# Side-chain edits to a nanobody designed against a Duncaniella TrkA C-terminal domain-containing protein

The target was a TrkA C-terminal domain-containing protein from Duncaniella.

Target sequence: LNKNLLASSRIFQMLLDSDTSTSKCLALADAEVAEIVAREGSKITRGPVKDLKLSRDMTIAGLIRDGKGYLVSGNTVIEPGDSVVVFTLNGVIHKVEKLFK

Starting nanobody (numbered sequentially, not by an antibody scheme): QVQLQESGGGLVQPGGSLRLSCAASGFPILLARMGWFRQAPGKEREFVAASNSLEGSTNYADSVKGRFTISTDNAKNTVYLQMNSLNSGDTAVYYCAATMDLYGTDYSDEEFKYWGQGTQVTVSS

Computed backbone of the complex, before any changes:
Amino acid sequence: LNKNLLASSRIFQMLLDSDTSTSKCLALADAEVAEIVAREGSKITRGPVKDLKLSRDMTIAGLIRDGKGYLVSGNTVIEPGDSVVVFTLNGVIHKVEKLFK
Amino acid sequence: QVQLQESGGGLVQPGGSLRLSCAASGFPILLARMGWFRQAPGKEREFVAASNSLEGSTNYADSVKGRFTISTDNAKNTVYLQMNSLNSGDTAVYYCAATMDLYGTDYSDEEFKYWGQGTQVTVSS
Repeated sequence: LNKNLLASSRIFQMLLDSDTSTSKCLALADAEVAEIVAREGSKITRGPVKDLKLSRDMTIAGLIRDGKGYLVSGNTVIEPGDSVVVFTLNGVIHKVEKLFK
Repeated sequence: QVQLQESGGGLVQPGGSLRLSCAASGFPILLARMGWFRQAPGKEREFVAASNSLEGSTNYADSVKGRFTISTDNAKNTVYLQMNSLNSGDTAVYYCAATMDLYGTDYSDEEFKYWGQGTQVTVSS
């Protein structure tokens, strides 16, 4: 299923209307999907995604930059201000959020 | 709950072909790096093949290049290993494996978190 999930994510818009604005999260049965804003100096911005040695329970699925959505590759560098769509397993979302601060 | 279930193993003659399947549940394989490993009696588990469906990339052990093909069916959440030109050196238990670290480039078994129970492939005359 490759709908243009970055440009038209209605789940993402529903999260924007929530009072839980510091971390936006949609809980699924065995997984969580969230949009997290990358902060200046955060670990997530330090280099290409392939080099960050990310958790085996998380994937960066896409990002929104300047209002436009992008798919992510191993060579992508997350920039401060990017809104990053993250998929996680096993409740690691709280640990994952720390990478963005 | 993440589960990986292999199927399709069996007895096959040298030169023959076999297709293994791995049905995944608990995560979409599109967002995971999927792999196949094998372990022959008395040997360490070794890497066979891996795929990253989102980037469209694959990787193979030298011993299987040109003979084995990894592929995916994202709608069925299933990964396959097509094995052609089989020989006795391919006899092993084959394991499906997964990691959510989709963009990692290390193919050691330590990088894969989730594992199936394995399916036996036996090549004998």

All structures and binding outcomes described here were computed, and none was measured.

## Trial 1: Y103N

Y103N, in CDR3, was predicted to be a heavy loss for binding relative to its parent, the starting design. Binder Y103 had packed against target V49, K50, V72, S73 and G74 and hydrogen-bonded to the backbone of target I60 and V72. With asparagine there, the binder could not be placed reliably on the target, probably because a short amide cannot cover the surface spanned by an aromatic ring. The edit was discarded.

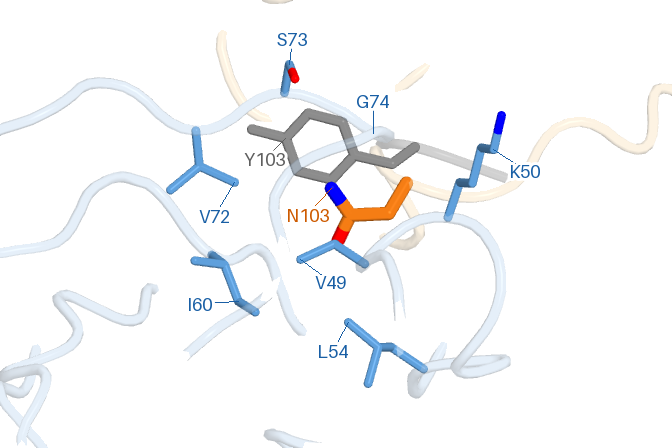
Y103N laid onto the parent's pose, with the old side chain in gray, the new one in orange and target V49, K50, L54, I60, V72, S73 and G74 in blue. Dashes in these pictures mark polar contacts in a single prediction; only those that persist from model to model count as bonds in the text.

## Trial 2: D101N and K113Y

Carrying D101N and K113Y in CDR3, the binder was predicted to bind worse than the parent. Binder K113 had packed against target R56 and D57 and formed a salt bridge with D57, whereas Y113 packed against and hydrogen-bonded to R56 alone. Binder D101 had grazed target L54, S55, R56 and M58, and N101 made no stable contact. Backbone hydrogen bonds from binder M100 and E110 to target R56 also disappeared. The lost charge pair was a plausible cause, although this trial alone could not separate the edits. The pair was dropped.

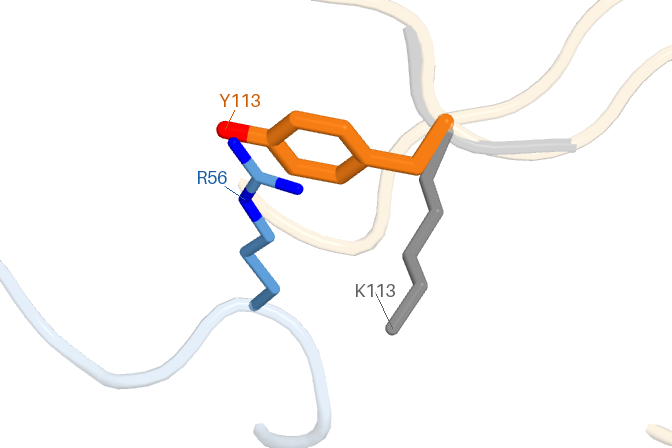
K113Y beside target R56, with the parent laid onto the new pose.

## Trial 3: G26N

Put simply, G26N left the binder's predicted grip on the target about as it was. In CDR1, G26 had only brushed target L89, while N26 rested against target D30. Elsewhere, packing was lost between binder P28 and target F87 and between binder M100 and target R56, so the gain and losses may have cancelled. The parent was retained.

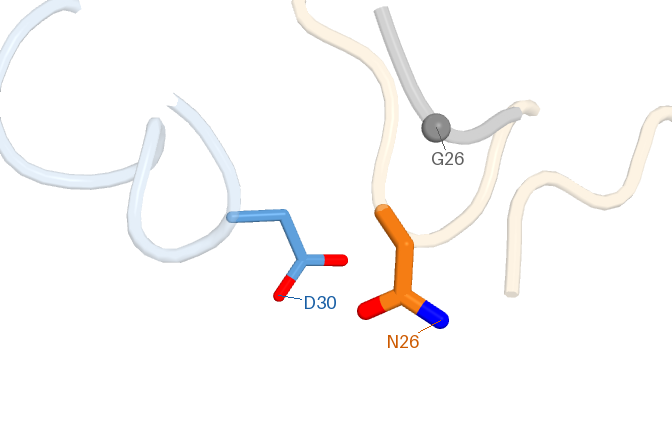
G26N beside target D30.

## Trial 4: M100L and K113Y

Versus the parent, the variant with M100L and K113Y was predicted to bind worse. Binder M100, in CDR3, had packed against target R56, D57, M58, F87 and L89 while its backbone hydrogen-bonded to target R56 and T59. L100 kept most of that packing but neither bond, and binder Y113 lay against target R56 without replacing the salt bridge to D57. The pose shifted, and binder E55 in CDR2 lost its contacts with target S73 and G74. Either edit could have contributed, and neither was kept.

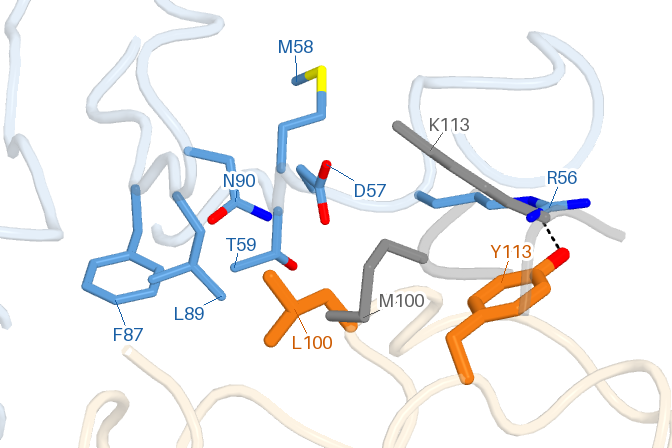
M100L and K113Y with target R56, D57, M58, T59, F87, L89 and N90.

## Trial 5: M100G and E111Q

M100G with E111Q, both in CDR3, counted as a loss for predicted binding. Binder G100 kept the backbone hydrogen bond with target R56 but gave up the bond to target T59 and all of methionine's packing. Binder position 111 hardly reached target R56 before or after. Binder D101 gained hydrogen bonds to the backbone of target L54 and M58, while binder Y103 lost its bond to target I60. The missing hydrophobic side chain seemed the likelier cause, but its effect was not isolated. The parent stood.

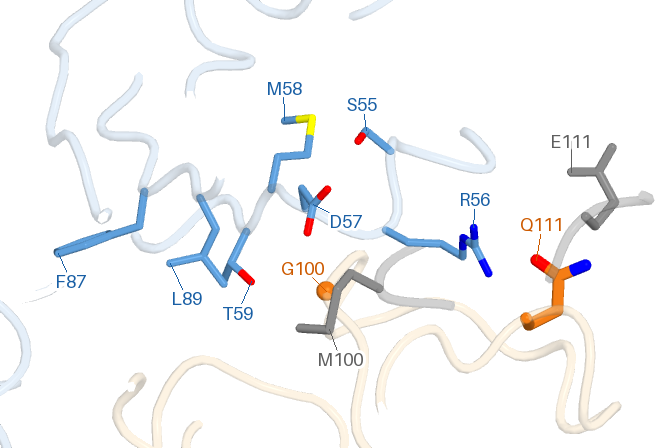
M100G and E111Q with target S55, R56, D57, M58, T59, F87 and L89.

## Trial 6: P28Y and Y114Q

With P28Y in CDR1 and Y114Q in CDR3, the binder was expected to bind far worse than the parent. Binder P28 had rested on target F87, and binder Y114 had hydrogen-bonded to target D57 and N90 while packing against L89. No dependable pose emerged for the variant. Removing proline may have loosened CDR1, and glutamine lacks tyrosine's flat packing surface, but the effects could not be told apart. Both edits were discarded.

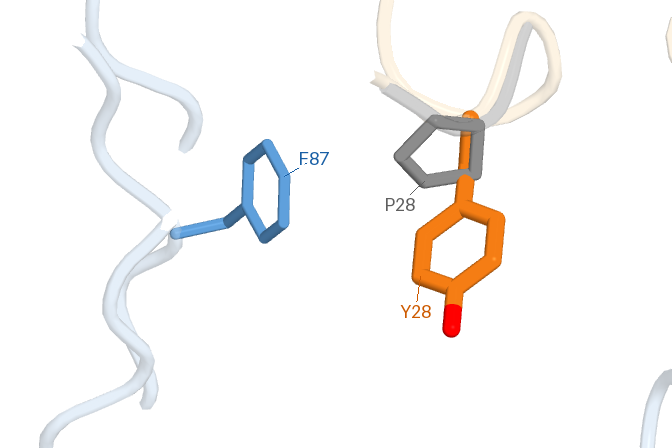
P28Y laid onto the parent's pose beside target F87.

## Trial 7: F27Q and L102K

In short, F27Q and L102K were predicted to make the binder hold the target far less tightly. Binder F27 in CDR1 had packed against target F87 and L89, and binder L102 in CDR3 against target T59. The variant's position on the target was too uncertain to assign contacts. Both edits put polar or charged groups where nonpolar side chains had packed, so either may have carried a desolvation cost. Neither was carried forward.

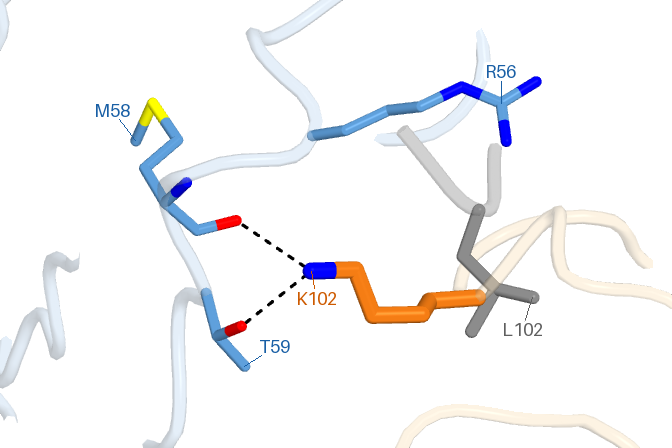
L102K with target R56, M58 and T59.

## Trial 8: L31Y

Relative to the parent, L31Y weakened predicted binding. Binder L31, in CDR1, had packed against target T59 and F87 and hydrogen-bonded to T59 through its backbone. Y31 kept that bond and the F87 contact but exchanged packing on T59 for target L15, and binder Y103 gained packing against target I60. These contacts did not clearly explain the decline, though the larger, more polar ring may have fitted less well. Leucine was retained.

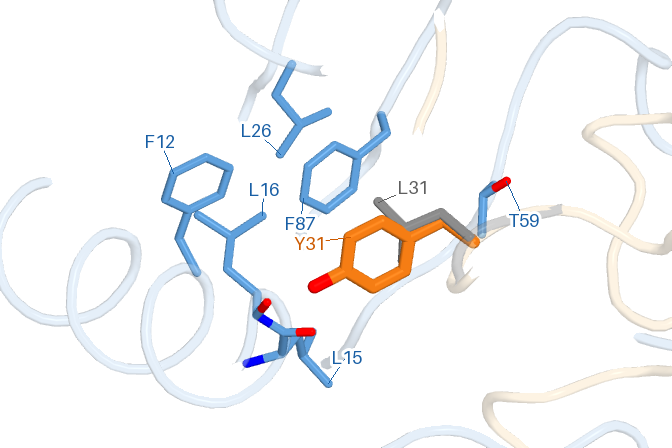
L31Y among target F12, L15, L16, L26, T59 and F87, with the parent laid onto the new pose.

## Trial 9: D101M

D101M was a setback for computed binding. Binder D101 had only skimmed target L54, S55, R56 and M58, whereas M101 packed against L54. The added contact did not account for the result. One possibility was that this part of CDR3 faces exposed target backbone, which would suit a short polar side chain better than a long nonpolar one. The edit was dropped.

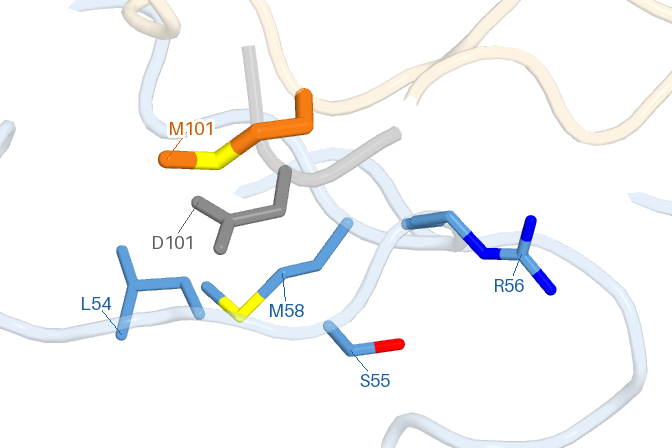
D101M with target L54, S55, R56 and M58.

## Trial 10: D101N

Carrying D101N alone, the binder was predicted to bind better than the parent. In place of aspartate's marginal contacts, binder N101 hydrogen-bonded to the backbone of target L54. Asparagine is similar in size but can donate a hydrogen bond to a backbone carbonyl, which neither charged aspartate nor methionine can, and this probably explained the gain. The result also implicated K113Y in the decline in trial 2, where it had accompanied D101N. This variant became the parent.

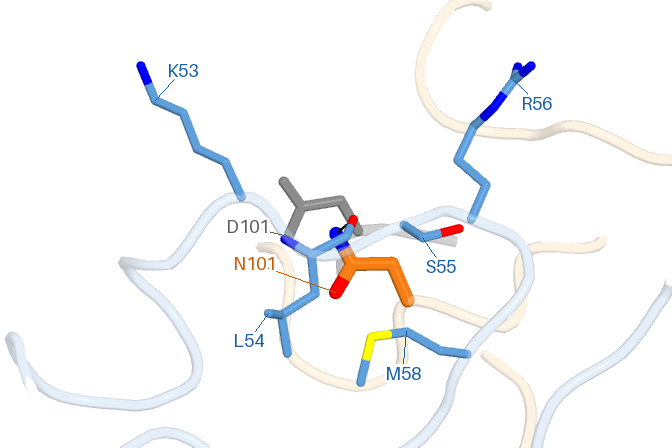
D101N with target K53, L54, S55, R56 and M58.

## Trial 11: G26Y and L31N

Put simply, G26Y and L31N in CDR1 made the modelled binding much weaker. Binder G26 had lain at the edge of target C25, A29 and L89, and Y26 packed against target L28. Binder N31 kept the backbone hydrogen bond to target T59 and the contact with F87 but no longer packed against T59, and the pose shifted. An amide may be poorly suited to this largely nonpolar patch, or the bulk replacing glycine may have displaced the loop. Both edits were discarded.

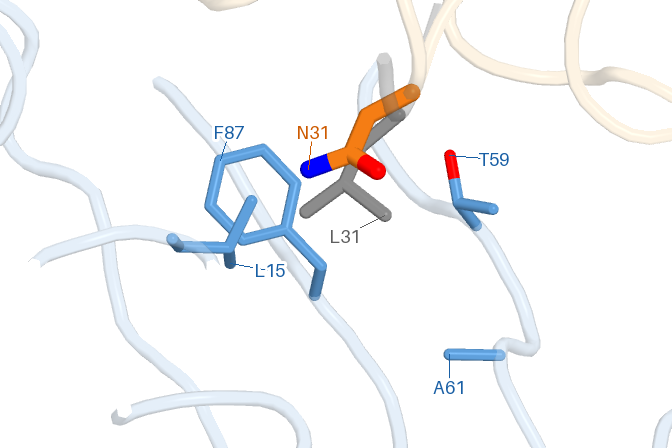
L31N with target L15, T59, A61 and F87.

## Trial 12: F112L

Versus the parent, F112L was predicted to bind worse. This CDR3 position made only glancing contact with target R56 as either residue, so direct contacts offered no explanation. Elsewhere, binder M100 lost its packing against target R56, while binder Q1, P28 and L30 gained contacts with target D30, L28 and L15, respectively. The aromatic ring may have helped hold CDR3 in shape. The parent was unchanged.

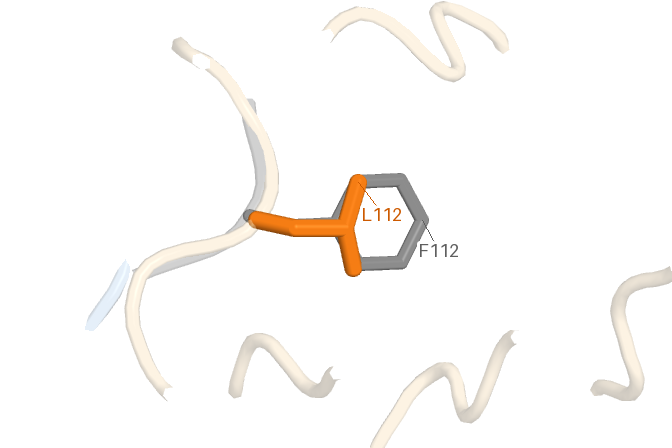
F112L, with no target residue near enough to be drawn.

## Trial 13: L102M

L102M was roughly neutral for predicted binding. Leucine and methionine at this CDR3 position both packed against target T59, suggesting that either medium-sized nonpolar side chain could serve. Binder N74 gained a backbone hydrogen bond to target S21, while binder L31 lost its packing against target T59. The edit was not carried forward.

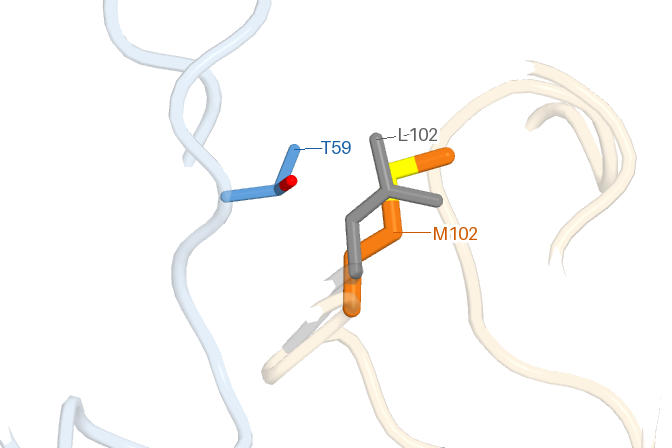
L102M beside target T59.

## Trial 14: L30I and F112Y

With L30I in CDR1 and F112Y in CDR3, the binder was expected to bind better than the parent. Binder L30 had grazed target S18, and I30 grazed target L15 instead. Binder position 112 stayed at the fringe of target R56. Such faint contacts did not explain the improvement, and neither edit could be credited alone, although tyrosine preserved the ring that F112L had removed. Both edits joined D101N in the new parent.

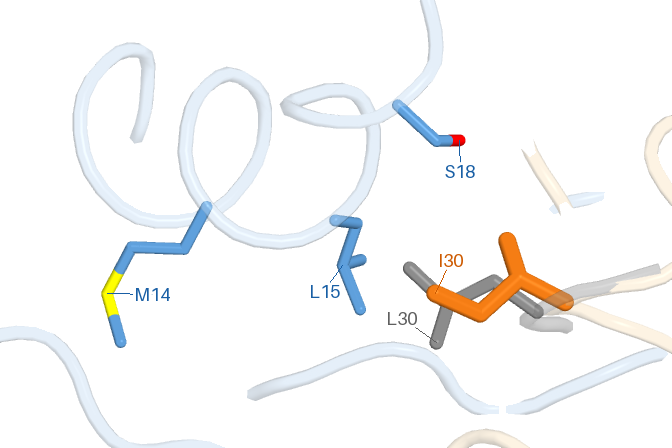
L30I with target M14, L15 and S18.

## Trial 15: N101F and K113Y

In short, N101F and K113Y in CDR3 were predicted to loosen the binder's hold greatly. Binder F101 lost asparagine's hydrogen bond to the backbone of target L54 and found no lasting contact. Binder Y113 again packed against target R56 with no salt bridge to D57. Binder M100 gained packing against target T59, but binder L31 lost its contacts there and binder E55 left target S73. Removing both polar interactions probably cost more than the rings could supply. The pair was dropped.

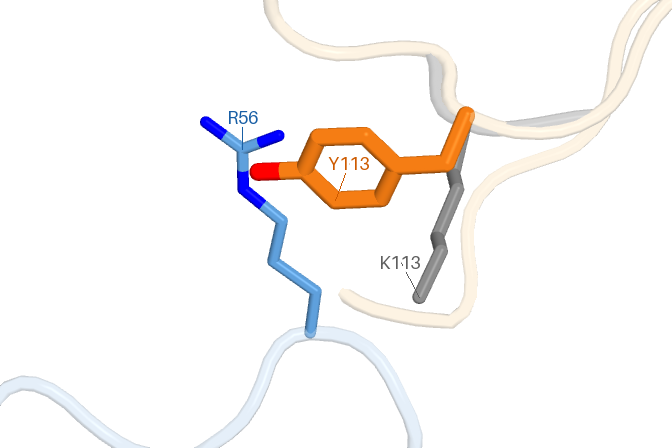
K113Y next to target R56, with the parent superimposed on the new pose.

## Trial 16: Y103V and Y114R

Compared with the parent, the variant with Y103V and Y114R in CDR3 had far worse predicted binding. Binder Y103 had covered target V49, K50, I60 and V72 to G74, with hydrogen bonds to the target backbone, while binder Y114 had engaged target D57, L89 and N90. The variant could not be positioned with confidence. Valine was probably too small to replace the ring, and flexible, charged arginine may have been a poor substitute for the other tyrosine. Their separate effects were unknown, and neither was kept.

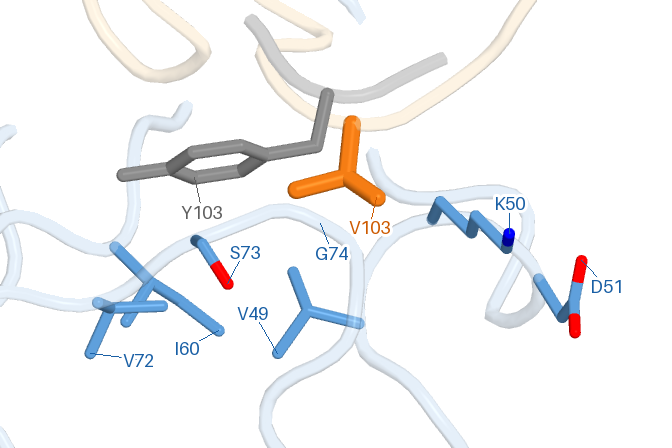
Y103V laid onto the parent's pose among target V49, K50, D51, I60, V72, S73 and G74.

## Trial 17: L54F and Y103W

L54F in CDR2 with Y103W in CDR3 was a win for predicted binding. Binder L54 had packed against target L15, whereas F54 lay on target A61. Binder W103 kept the packing against target V49, V72, S73 and G74 and the hydrogen bond to the I60 backbone, but lost the bond to V72 and the packing against K50 and I60. Binder N101 gained packing against target L54, while binder P28 left target F87 and binder E55 left target S73 and G74. The larger aromatic surfaces may have outweighed these losses, though neither edit was tested alone. Both were kept.

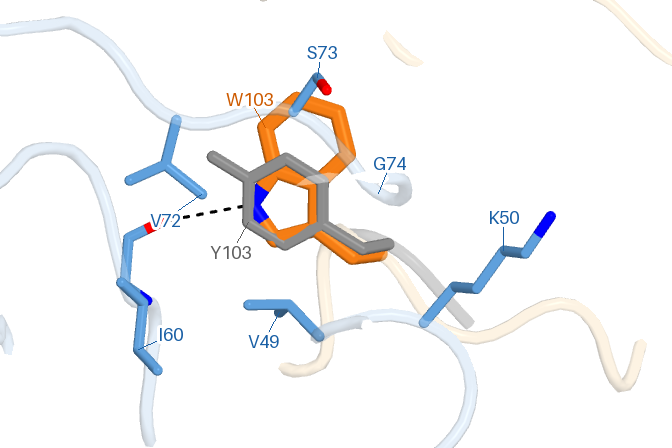
Y103W with target V49, K50, I60, V72, S73 and G74.

## Final design

The best design overall came from trial 17 and carried L30I, L54F, D101N, Y103W and F112Y. It was predicted to bind far better than the starting nanobody, and its interface was modelled with confidence.

Final sequence: QVQLQESGGGLVQPGGSLRLSCAASGFPIILARMGWFRQAPGKEREFVAASNSFEGSTNYADSVKGRFTISTDNAKNTVYLQMNSLNSGDTAVYYCAATMNLWGTDYSDEEYKYWGQGTQVTVSS

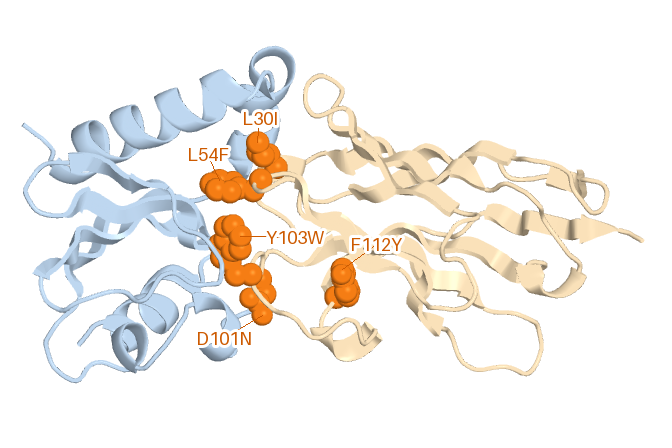
The final complex, with the target in pale blue, the binder in pale orange and side chains that differ from the start as orange spheres.

## What the target wants from a binder

The predictions favored an interface carried mainly by CDR3. At binder position 103, they favored a large aromatic side chain able to donate a hydrogen bond, covering target V49 and V72 to G74 while reaching the I60 backbone. Tyrosine served, as did tryptophan alongside binder F54. Along target L54 to T59, the preferred binder residues were M100 for broad packing, N101 for a hydrogen bond to the backbone, leucine or methionine at 102 for nonpolar contact, and K113 for the salt bridge to target D57. Binder Y114 linked target D57, L89 and N90, although it was only ever changed in pairs.

Around this core, the predictions favored leucine at binder position 31, against target L15, T59 and F87, and an aromatic residue at binder position 112. In the final model, binder Y112 and E110 hydrogen-bonded to target R56 through their backbones, and binder Q1, F27 and P28 met the target's helical stretch at A27, L28 and D30.

The predictions disfavored small side chains at binder position 103, large nonpolar ones at 101, tyrosine at 31 or 113, and leucine at 112. Paired edits that replaced binder M100 or Y114, or made positions 27, 31 or 102 polar, also lowered predicted binding. An added contact was not enough in itself, as several variants gained one and were still predicted to bind worse.